# Fitting a helical minibinder to an exonuclease domain

An exposed tryptophan, a patch of small hydrophobic side chains and a loop rich in serine make different demands on a binding partner. Nonpolar surfaces gain from being covered, whereas polar groups need new hydrogen bonds to replace the water they lose. This site, on an exonuclease domain-containing protein from an unclassified Candidatus Omnitrophota bacterium, posed both problems to an 82-residue minibinder.

Target sequence, possibly one domain of the full protein: MKTLTEQQFVVFDVETTGLSPLAGDRIIEIAALKIDKLQPVEKFYSLINPEREISWGAYQVNGISQAMVAPAPKAKHVLPKFLKFIEGSRLIGHNVKFDLGFLSNELSLAGLPWEETAAVDTIKMARTLLPGLPSYSLAAVSYALGIDTVQKHRAMSDVELTFAVFRYLLENAARKELTGVDELIKPFLCQRTL

Starting binder: QLATEAQARDLVFYVKYRGMMQGASLEETLRMLKELMAKAGITFEVDEEGRAKVYSKEYPPEFLEELRKDIEELVKEFRENQ

The two are predicted to dock like this:
């Protein structure tokens, strides 16, 4: 049984061309932060050429243009490095089903093996530990916790914000219940829709 | 740079589904939509009953009427799912 400080985590986030991998949307930005002993120790970052148009709505929200991603490496070249980066770690994200769905789709398209484990979803943590908020968006949860920053809808900035939310909520849950890391995170685990 | 009619209409659906997926409130979702629509040269207001009014000098009235309906449907769906 791992203690909270013995568990490695990776917080990750993706930006995409749109909202649905089933509709053909693709990843355009991936970022991750490796956490060891509850401290950030390594970063992963890439733009990704999606080989298709970025929807106007996505562009307006994330600020990632066709020109930015045109010279970027394709998913099949980036994702093997990402899989190596996350090896042996528990994944974390905010509304993480979204990110896992896109990751799964990209790995399938690239013919890469996928051995998905459940990820911690900070939206589930927030709904459980901060009941009664009017919104559980990353920005809203961050504001409720007194984390003084603005969500920029870019993968690395959102990863850092998600880590701050995770750490705050986990430390408060641990104070209330003296249990192992697996028992603390189990209620908040999520997998993509099968 | 102004959006096409298709892009402006798709923006309503993009913001709606993004907000629903992220657990955002109606108020937060409308705020984002207002900010992004302003970039397309479109302003709108929603009253307490969920009735929308849409204004733009850049688009024909027929399109603005379709957009108004889309915004009212967004409001209805959020209220039904809260």
């Amino acid at each position: 049984m791992k203690t909270l400080t013995e568990q490695q985590f990776v917080v990750f986030d993706v930006e995409t061309t749109g909202l649905s991998p089933l509709a053909g949307d693709r990843i355009i930005e991936i970022a991750a932060l490796k956490i060891d002993k509850l401290q950030p120790v390594e970063k992963f970052y890439s733009l990704i050429n999606p080989e298709r148009e970025i929807s106007w709505g996505a562009y307006q929200v994330n600020g990632i243009s066709q020109a930015m991603v045109a010279p970027a490496p394709k998913a099949k070249h980036v994702l093997p490095k990402f899989l190596k980066f996350i090896e042996g770690s528990r994944l974390i994200g905010h509304n993480v089903k979204f990110d896992l769905g896109f990751l799964s789709n990209e790995l399938s398209l690239a013919g890469l093996p996928w051995e998905e484990t459940a990820a911690v979803d900070t939206i589930k943590m927030a709904r459980t530990l901060l009941p009664g908020l009017p919104s559980y968006s990353l920005a809203a949860v961050s504001y409720a916790l007194g984390i003084d920053t603005v969500q920029k809808h870019r993968a690395m900035s959102d990863v850092e914000l998600t880590f701050a939310v995770f750490r705050y909520l986990l430390e408060n849950a641990a104070r209330k219940e003296l249990t192992g890391v697996d028992e603390l995170i189990k209620p908040f685990l999520c997998q993509r829709t099968l | 740079q102004l959006a096409t009619e298709a892009q402006a209409r798709d923006l309503v659906f993009y913001v709606k589904y993004r907000g629903m997926m992220q657990g955002a409130s109606l108020e937060e979702t409308l705020r984002m939509l207002k900010e992004l629509m302003a970039k397309a040269g479109i302003t709108f207001e929603v009253d307490e009953e969920g009735r929308a009014k849409v204004y733009s000098k850049e688009y024909p009235p027929e399109f603005l009427e379709e957009l108004r309906k889309d915004i009212e449907e967004l409001v209805k769906e959020f209220r039904e799912n809260q």

All structures and outcomes here were computed, and none was measured at the bench. Each candidate was compared with the parent, meaning the best design up to that point.

At the outset, the binder's N-terminal region met the target's Trp56, and helix 1 ran across the target's Leu19, Val61 and Phe98. The following loop and helix 2 faced the target loop containing Ser135 and Ser137.

## The target's serine loop and hydrophobic patch

The first candidate, p.Ser25Asp, left predicted binding about the same. In the loop after helix 1, Ser25 had rested against the target's Ser135. Aspartate kept that contact and reached Pro134, while the binder's Gly23 gained a backbone hydrogen bond to Ser135. A short, charged side chain seemed acceptable here, but the edit was not kept.

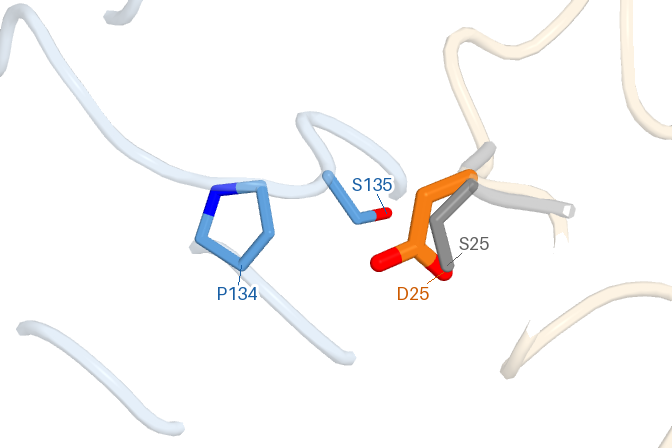
The binder edit p.Ser25Asp beside the target's Pro134 and Ser135, with the old side chain in gray, the new one in orange and target residues in blue. These views use one predicted model apiece and draw its polar contacts as dashes; only those that persist from model to model count as bonds in the text.

Combining p.Leu11Trp and p.Arg18Tyr in helix 1 was predicted to impair binding severely. Leu11 had touched the target's Trp56, while Arg18 had lain against Leu19 and Val61 and hydrogen-bonded to His153. The candidate could not be placed reliably on the target. Two stiff aromatic groups may have fitted poorly where more adaptable chains had been, though either edit could have been responsible.

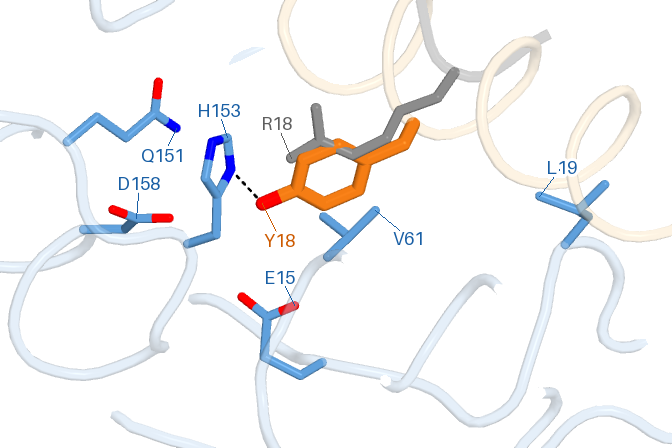
The binder edit p.Arg18Tyr, with target residues including Leu19, Val61 and His153.

With p.Arg18Leu and p.Glu28His, the design was a much poorer predicted binder. Leu18 still met the target's Val61 but lost arginine's contacts with Leu19 and His153. In helix 2, Glu28 had hydrogen-bonded to the target's Ser135 and Ser137, whereas histidine merely leaned on Ser135. Polar links disappeared at both positions, so the cost could not be assigned to one.

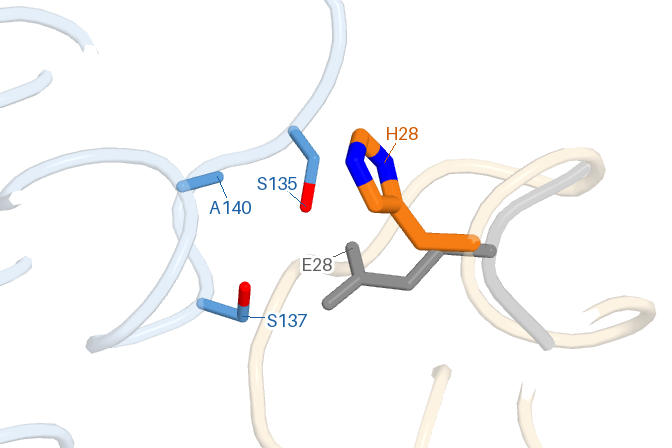
The binder edit p.Glu28His near the target's Ser135, Ser137 and Ala140.

On its own, p.Glu28Leu was expected to reduce affinity sharply. Glutamate's carboxylate had been a natural partner for the two target serines, and leucine's side chain cannot form hydrogen bonds. No dependable binding mode emerged, suggesting that those bonds helped fix the binder's position. The starting design remained the parent.

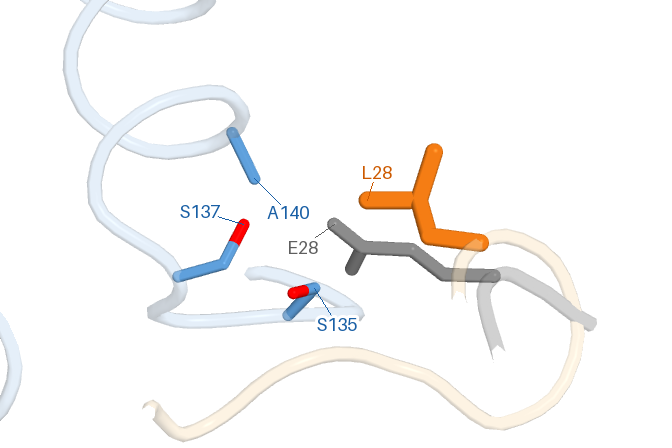
The binder edit p.Glu28Leu near the target's Ser135, Ser137 and Ala140.

## Around the target's Trp56 and Val61

The pair p.Ala8Leu and p.Glu66Gln was predicted to improve binding. Ala8, in helix 1, had made no consistent target contact, and leucine just grazed the target's Trp56. Position 66, in helix 3, stayed clear of the target as either acid or amide. Elsewhere, the binder's Ser25 gained a backbone hydrogen bond to Ser135. Extra nonpolar bulk or the removal of a negative charge might have helped, but the two were not separated. Both edits passed into the new parent.

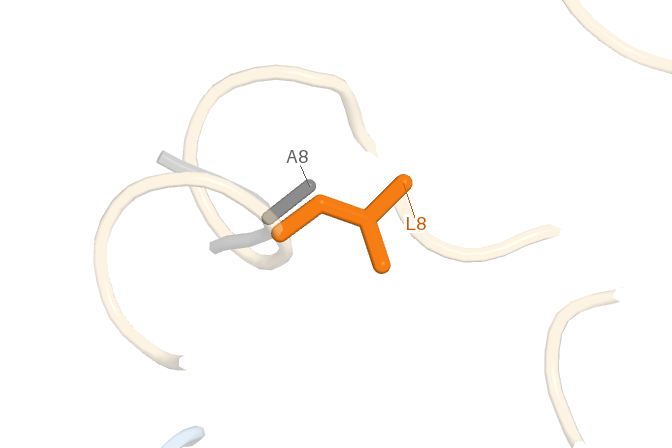
The binder edit p.Ala8Leu, with no target residue close enough to be drawn.

Next, p.Val15Ala was predicted to destabilize the complex greatly. Val15, midway along helix 1, had only brushed the target's Val61, and alanine lost that touch. So light a contact hardly explained the size of the effect. Valine may also have supported the binder's own packing, holding neighbouring side chains in place.

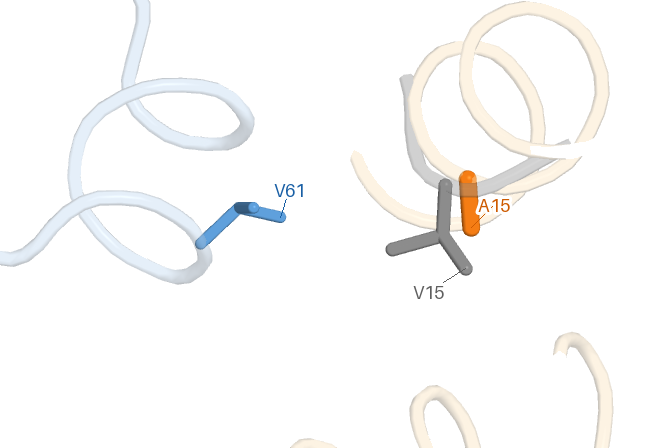
The binder edit p.Val15Ala beside the target's Val61.

A candidate carrying p.Ala3Arg and p.Leu36Ile was a poorer predicted binder. In the N-terminal loop, arginine lay against the target's Trp56, as alanine had. In helix 2, Leu36 had lightly touched the target's Gln60 and Val61, while isoleucine settled against Gln60 alone. The binder's Leu11 also lost its contact with Gln60. Isoleucine branches closer to the backbone and may have rearranged this corner, although the added charge at position 3 could also have mattered.

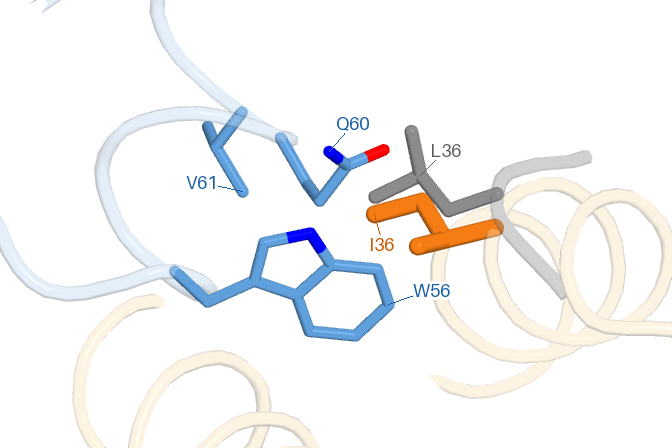
The binder edit p.Leu36Ile with the target's Trp56, Gln60 and Val61.

## The end of the binder's first helix and its surroundings

Together, p.Met21Ala and p.Ser25Met were expected to reduce affinity substantially. Near the end of helix 1, alanine preserved Met21's backbone hydrogen bond to the target's Asn95 but no longer reached Phe98. In the loop, Met25 touched the target's Pro134 and Ser135 without Ser25's backbone hydrogen bond, and the binder's Arg18 slipped off Val61. Methionine fits well against aromatic rings, making its loss at position 21 a plausible cause, though an unproven one.

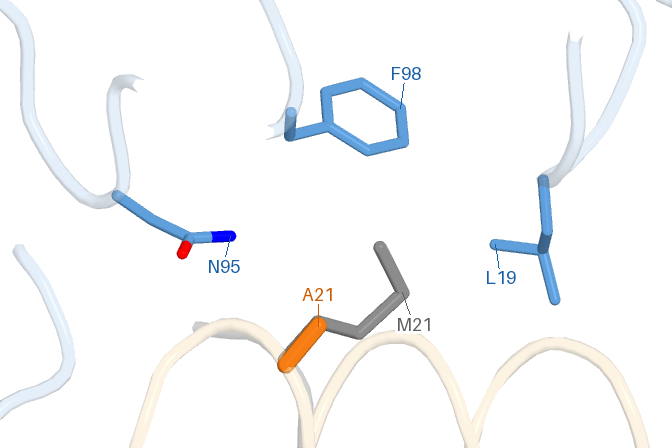
The binder edit p.Met21Ala near the target's Leu19, Asn95 and Phe98.

The edits p.Phe13Trp and p.Ser25Glu were predicted to impair binding. In helix 1, tryptophan met the target's Leu19 just as phenylalanine had, finding no new partner for its larger ring. Glu25 touched the target's Pro134 and Ser135 but, like methionine, lacked the backbone hydrogen bond. Long side chains may shift this loop, although both had been tried only alongside another edit.

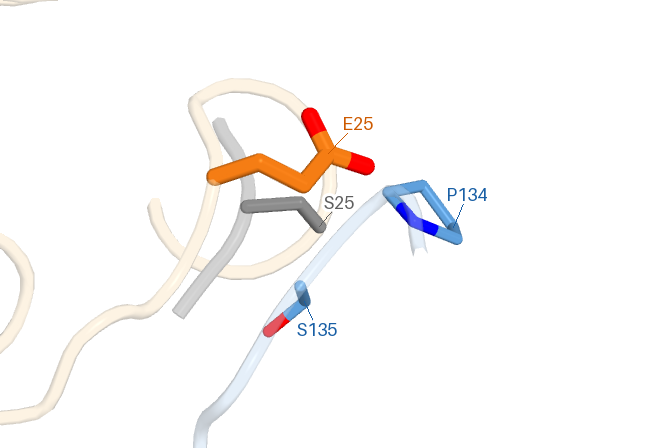
The binder edit p.Ser25Glu beside the target's Pro134 and Ser135.

Predicted affinity hardly moved with p.Phe13Met and p.Gln22Tyr. Methionine made weaker contact with the target's Leu19 than phenylalanine had. At the end of helix 1, Gln22 had skimmed the target's Asn95, Ile123, Tyr136 and Ser137. Tyrosine instead lay against His94 and Asn95 and formed a hydrogen bond with Ser137, backbone to backbone. The binder's Leu11 gained contact with Gly57, while Met21 lost its bond to Asn95. Gains and losses may have cancelled, and the parent stayed.

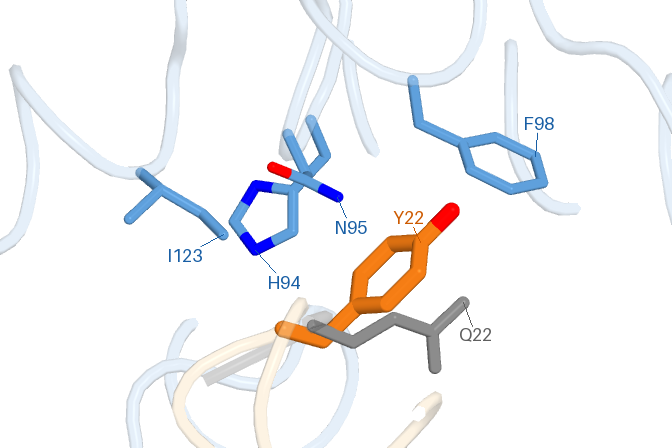
The binder edit p.Gln22Tyr among the target's His94, Asn95, Phe98 and Ile123.

The single edit p.Arg31Gln gave a comparable predicted binder and was not retained. Neither side chain at this helix 2 position engaged the target consistently, so the positive charge appeared dispensable.

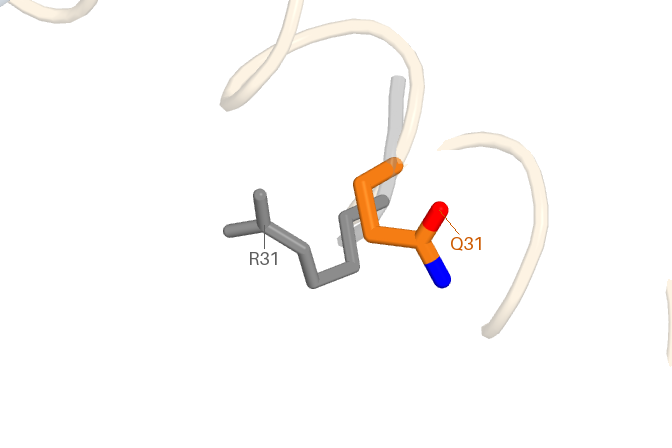
The binder edit p.Arg31Gln, with no target residue near enough to be shown.

Pairing p.Gln22His with p.Met32Ile left the predicted stability of the complex essentially unchanged. Histidine replaced glutamine's glancing contacts with firmer ones against the target's Asn95 and Phe98, and the binder's Met21 reached Leu19. In helix 2, isoleucine lost Met32's faint contact with the target's Val61. Position 22 again seemed able to hold a ring without a net benefit, and neither edit was carried forward.

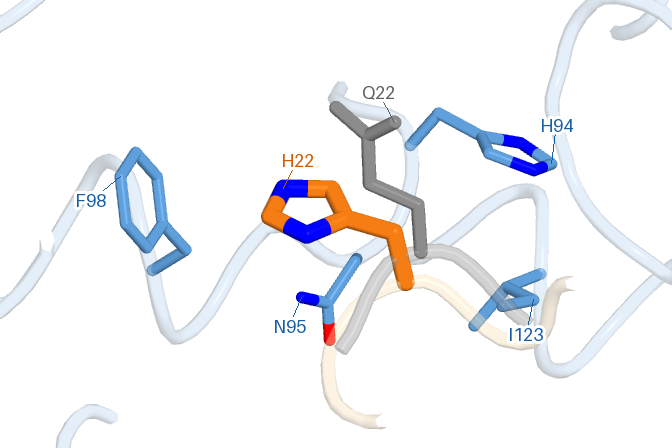
The binder edit p.Gln22His among the target's His94, Asn95, Phe98 and Ile123.

## Along helix 1

The combination of p.Tyr14Asp and p.Glu28Val was predicted to destabilize the complex severely. Tyr14 had spread across the target's Gly18, Leu19, Gly57, Ala58 and Val61, and Glu28 had bonded to Ser135 and Ser137. No trustworthy arrangement of the two proteins was found. A small, charged aspartate is a poor cover for a nonpolar patch, but the earlier leucine result suggested that losing Glu28 could have been enough by itself.

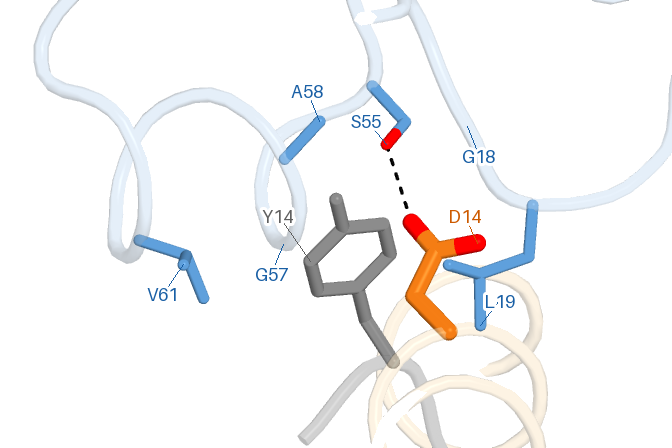
The binder edit p.Tyr14Asp, with target residues including Leu19, Gly57, Ala58 and Val61.

Introducing p.Gln7Ile and p.Arg18Val produced a far poorer predicted binder. In the parent, Gln7 had rested on the target's Trp56 and Arg18 on Val61, but this candidate's placement was too uncertain to read contacts from. Both replacements are shorter and branch near the backbone, which may have cost reach and helix stability. Every replacement of Arg18 had accompanied a large predicted loss, though never as a lone edit.

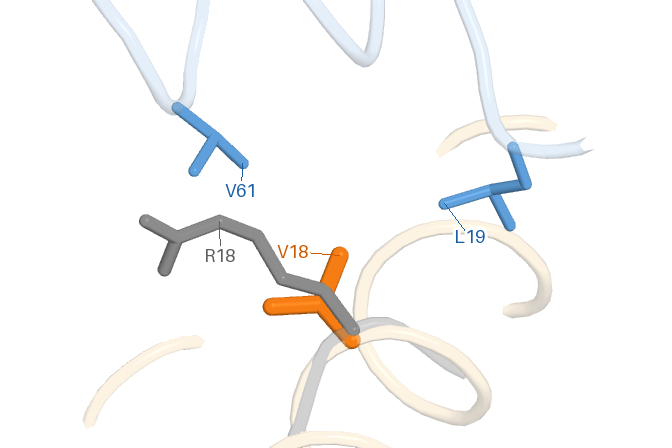
The binder edit p.Arg18Val near the target's Leu19 and Val61.

The edit p.Lys16Met was expected to enhance affinity. Neither lysine nor methionine at this helix 1 position made lasting contact with the target, yet the binder's Arg18 and Met21 both gained contact with the target's Leu19. The effect was presumably indirect, with an uncharged side chain perhaps helping the helix settle against the patch. This candidate became the parent.

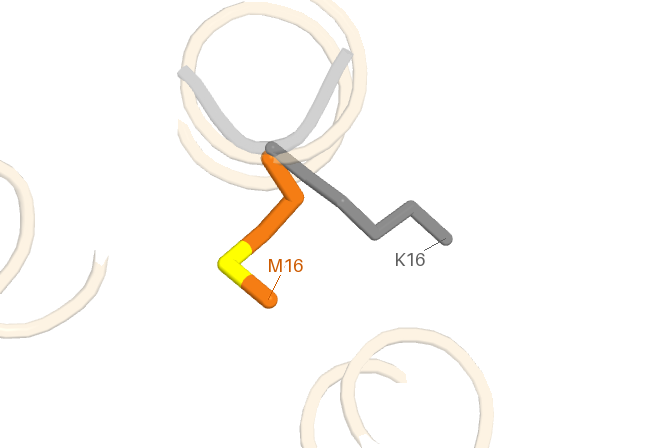
The binder edit p.Lys16Met, with no target residue close enough to be drawn.

## The whole interface

The best design carried p.Ala8Leu, p.Lys16Met and p.Glu66Gln. It was a much better predicted binder than the starting design, and its interface was modelled with confidence.

Final binder: QLATEAQLRDLVFYVMYRGMMQGASLEETLRMLKELMAKAGITFEVDEEGRAKVYSKEYPPEFLEQLRKDIEELVKEFRENQ

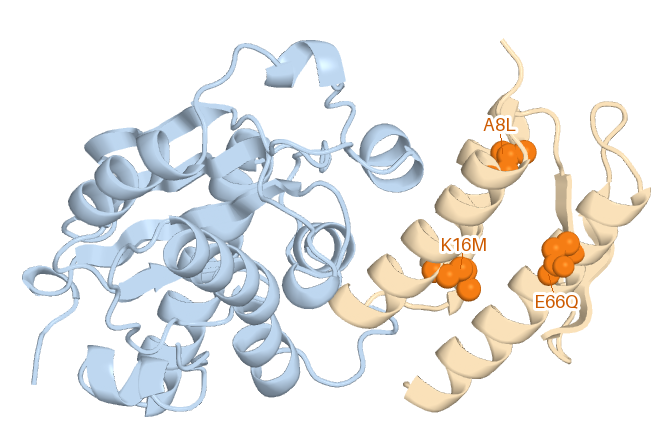
The final complex, with the target in pale blue, the binder in pale orange and the side chains changed from the start as orange spheres.

Against this target, the predictions favor a helix that covers the nonpolar surface. Binder residues Ala3, Gln7 and Leu11 gathered around the target's Trp56, with Asp10 hydrogen-bonding to the backbone of Trp56 and Gly57. Tyr14 supplied a broad ring for the patch around the target's Leu19 and Val61. Arg18 offered a long stalk for that patch and a polar tip for His153, and flexible Met21 spanned Leu19 and Phe98. Support for these particular side chains came from the modelled contacts and, for some, from paired edits.

At the target's serine loop, the predictions favor polar partners: Glu28 for Ser135 and Ser137, Gly23 for a backbone bond to Tyr136, and a short residue such as serine at position 25. The clearest things to avoid, each shown by a single edit, were a hydrophobic replacement for Glu28 and shrinking Val15 to alanine. Removing Tyr14, Arg18 or Met21 also looked risky. The predicted gains came from keeping these residues while placing uncharged side chains at the edge of the interface or beyond it.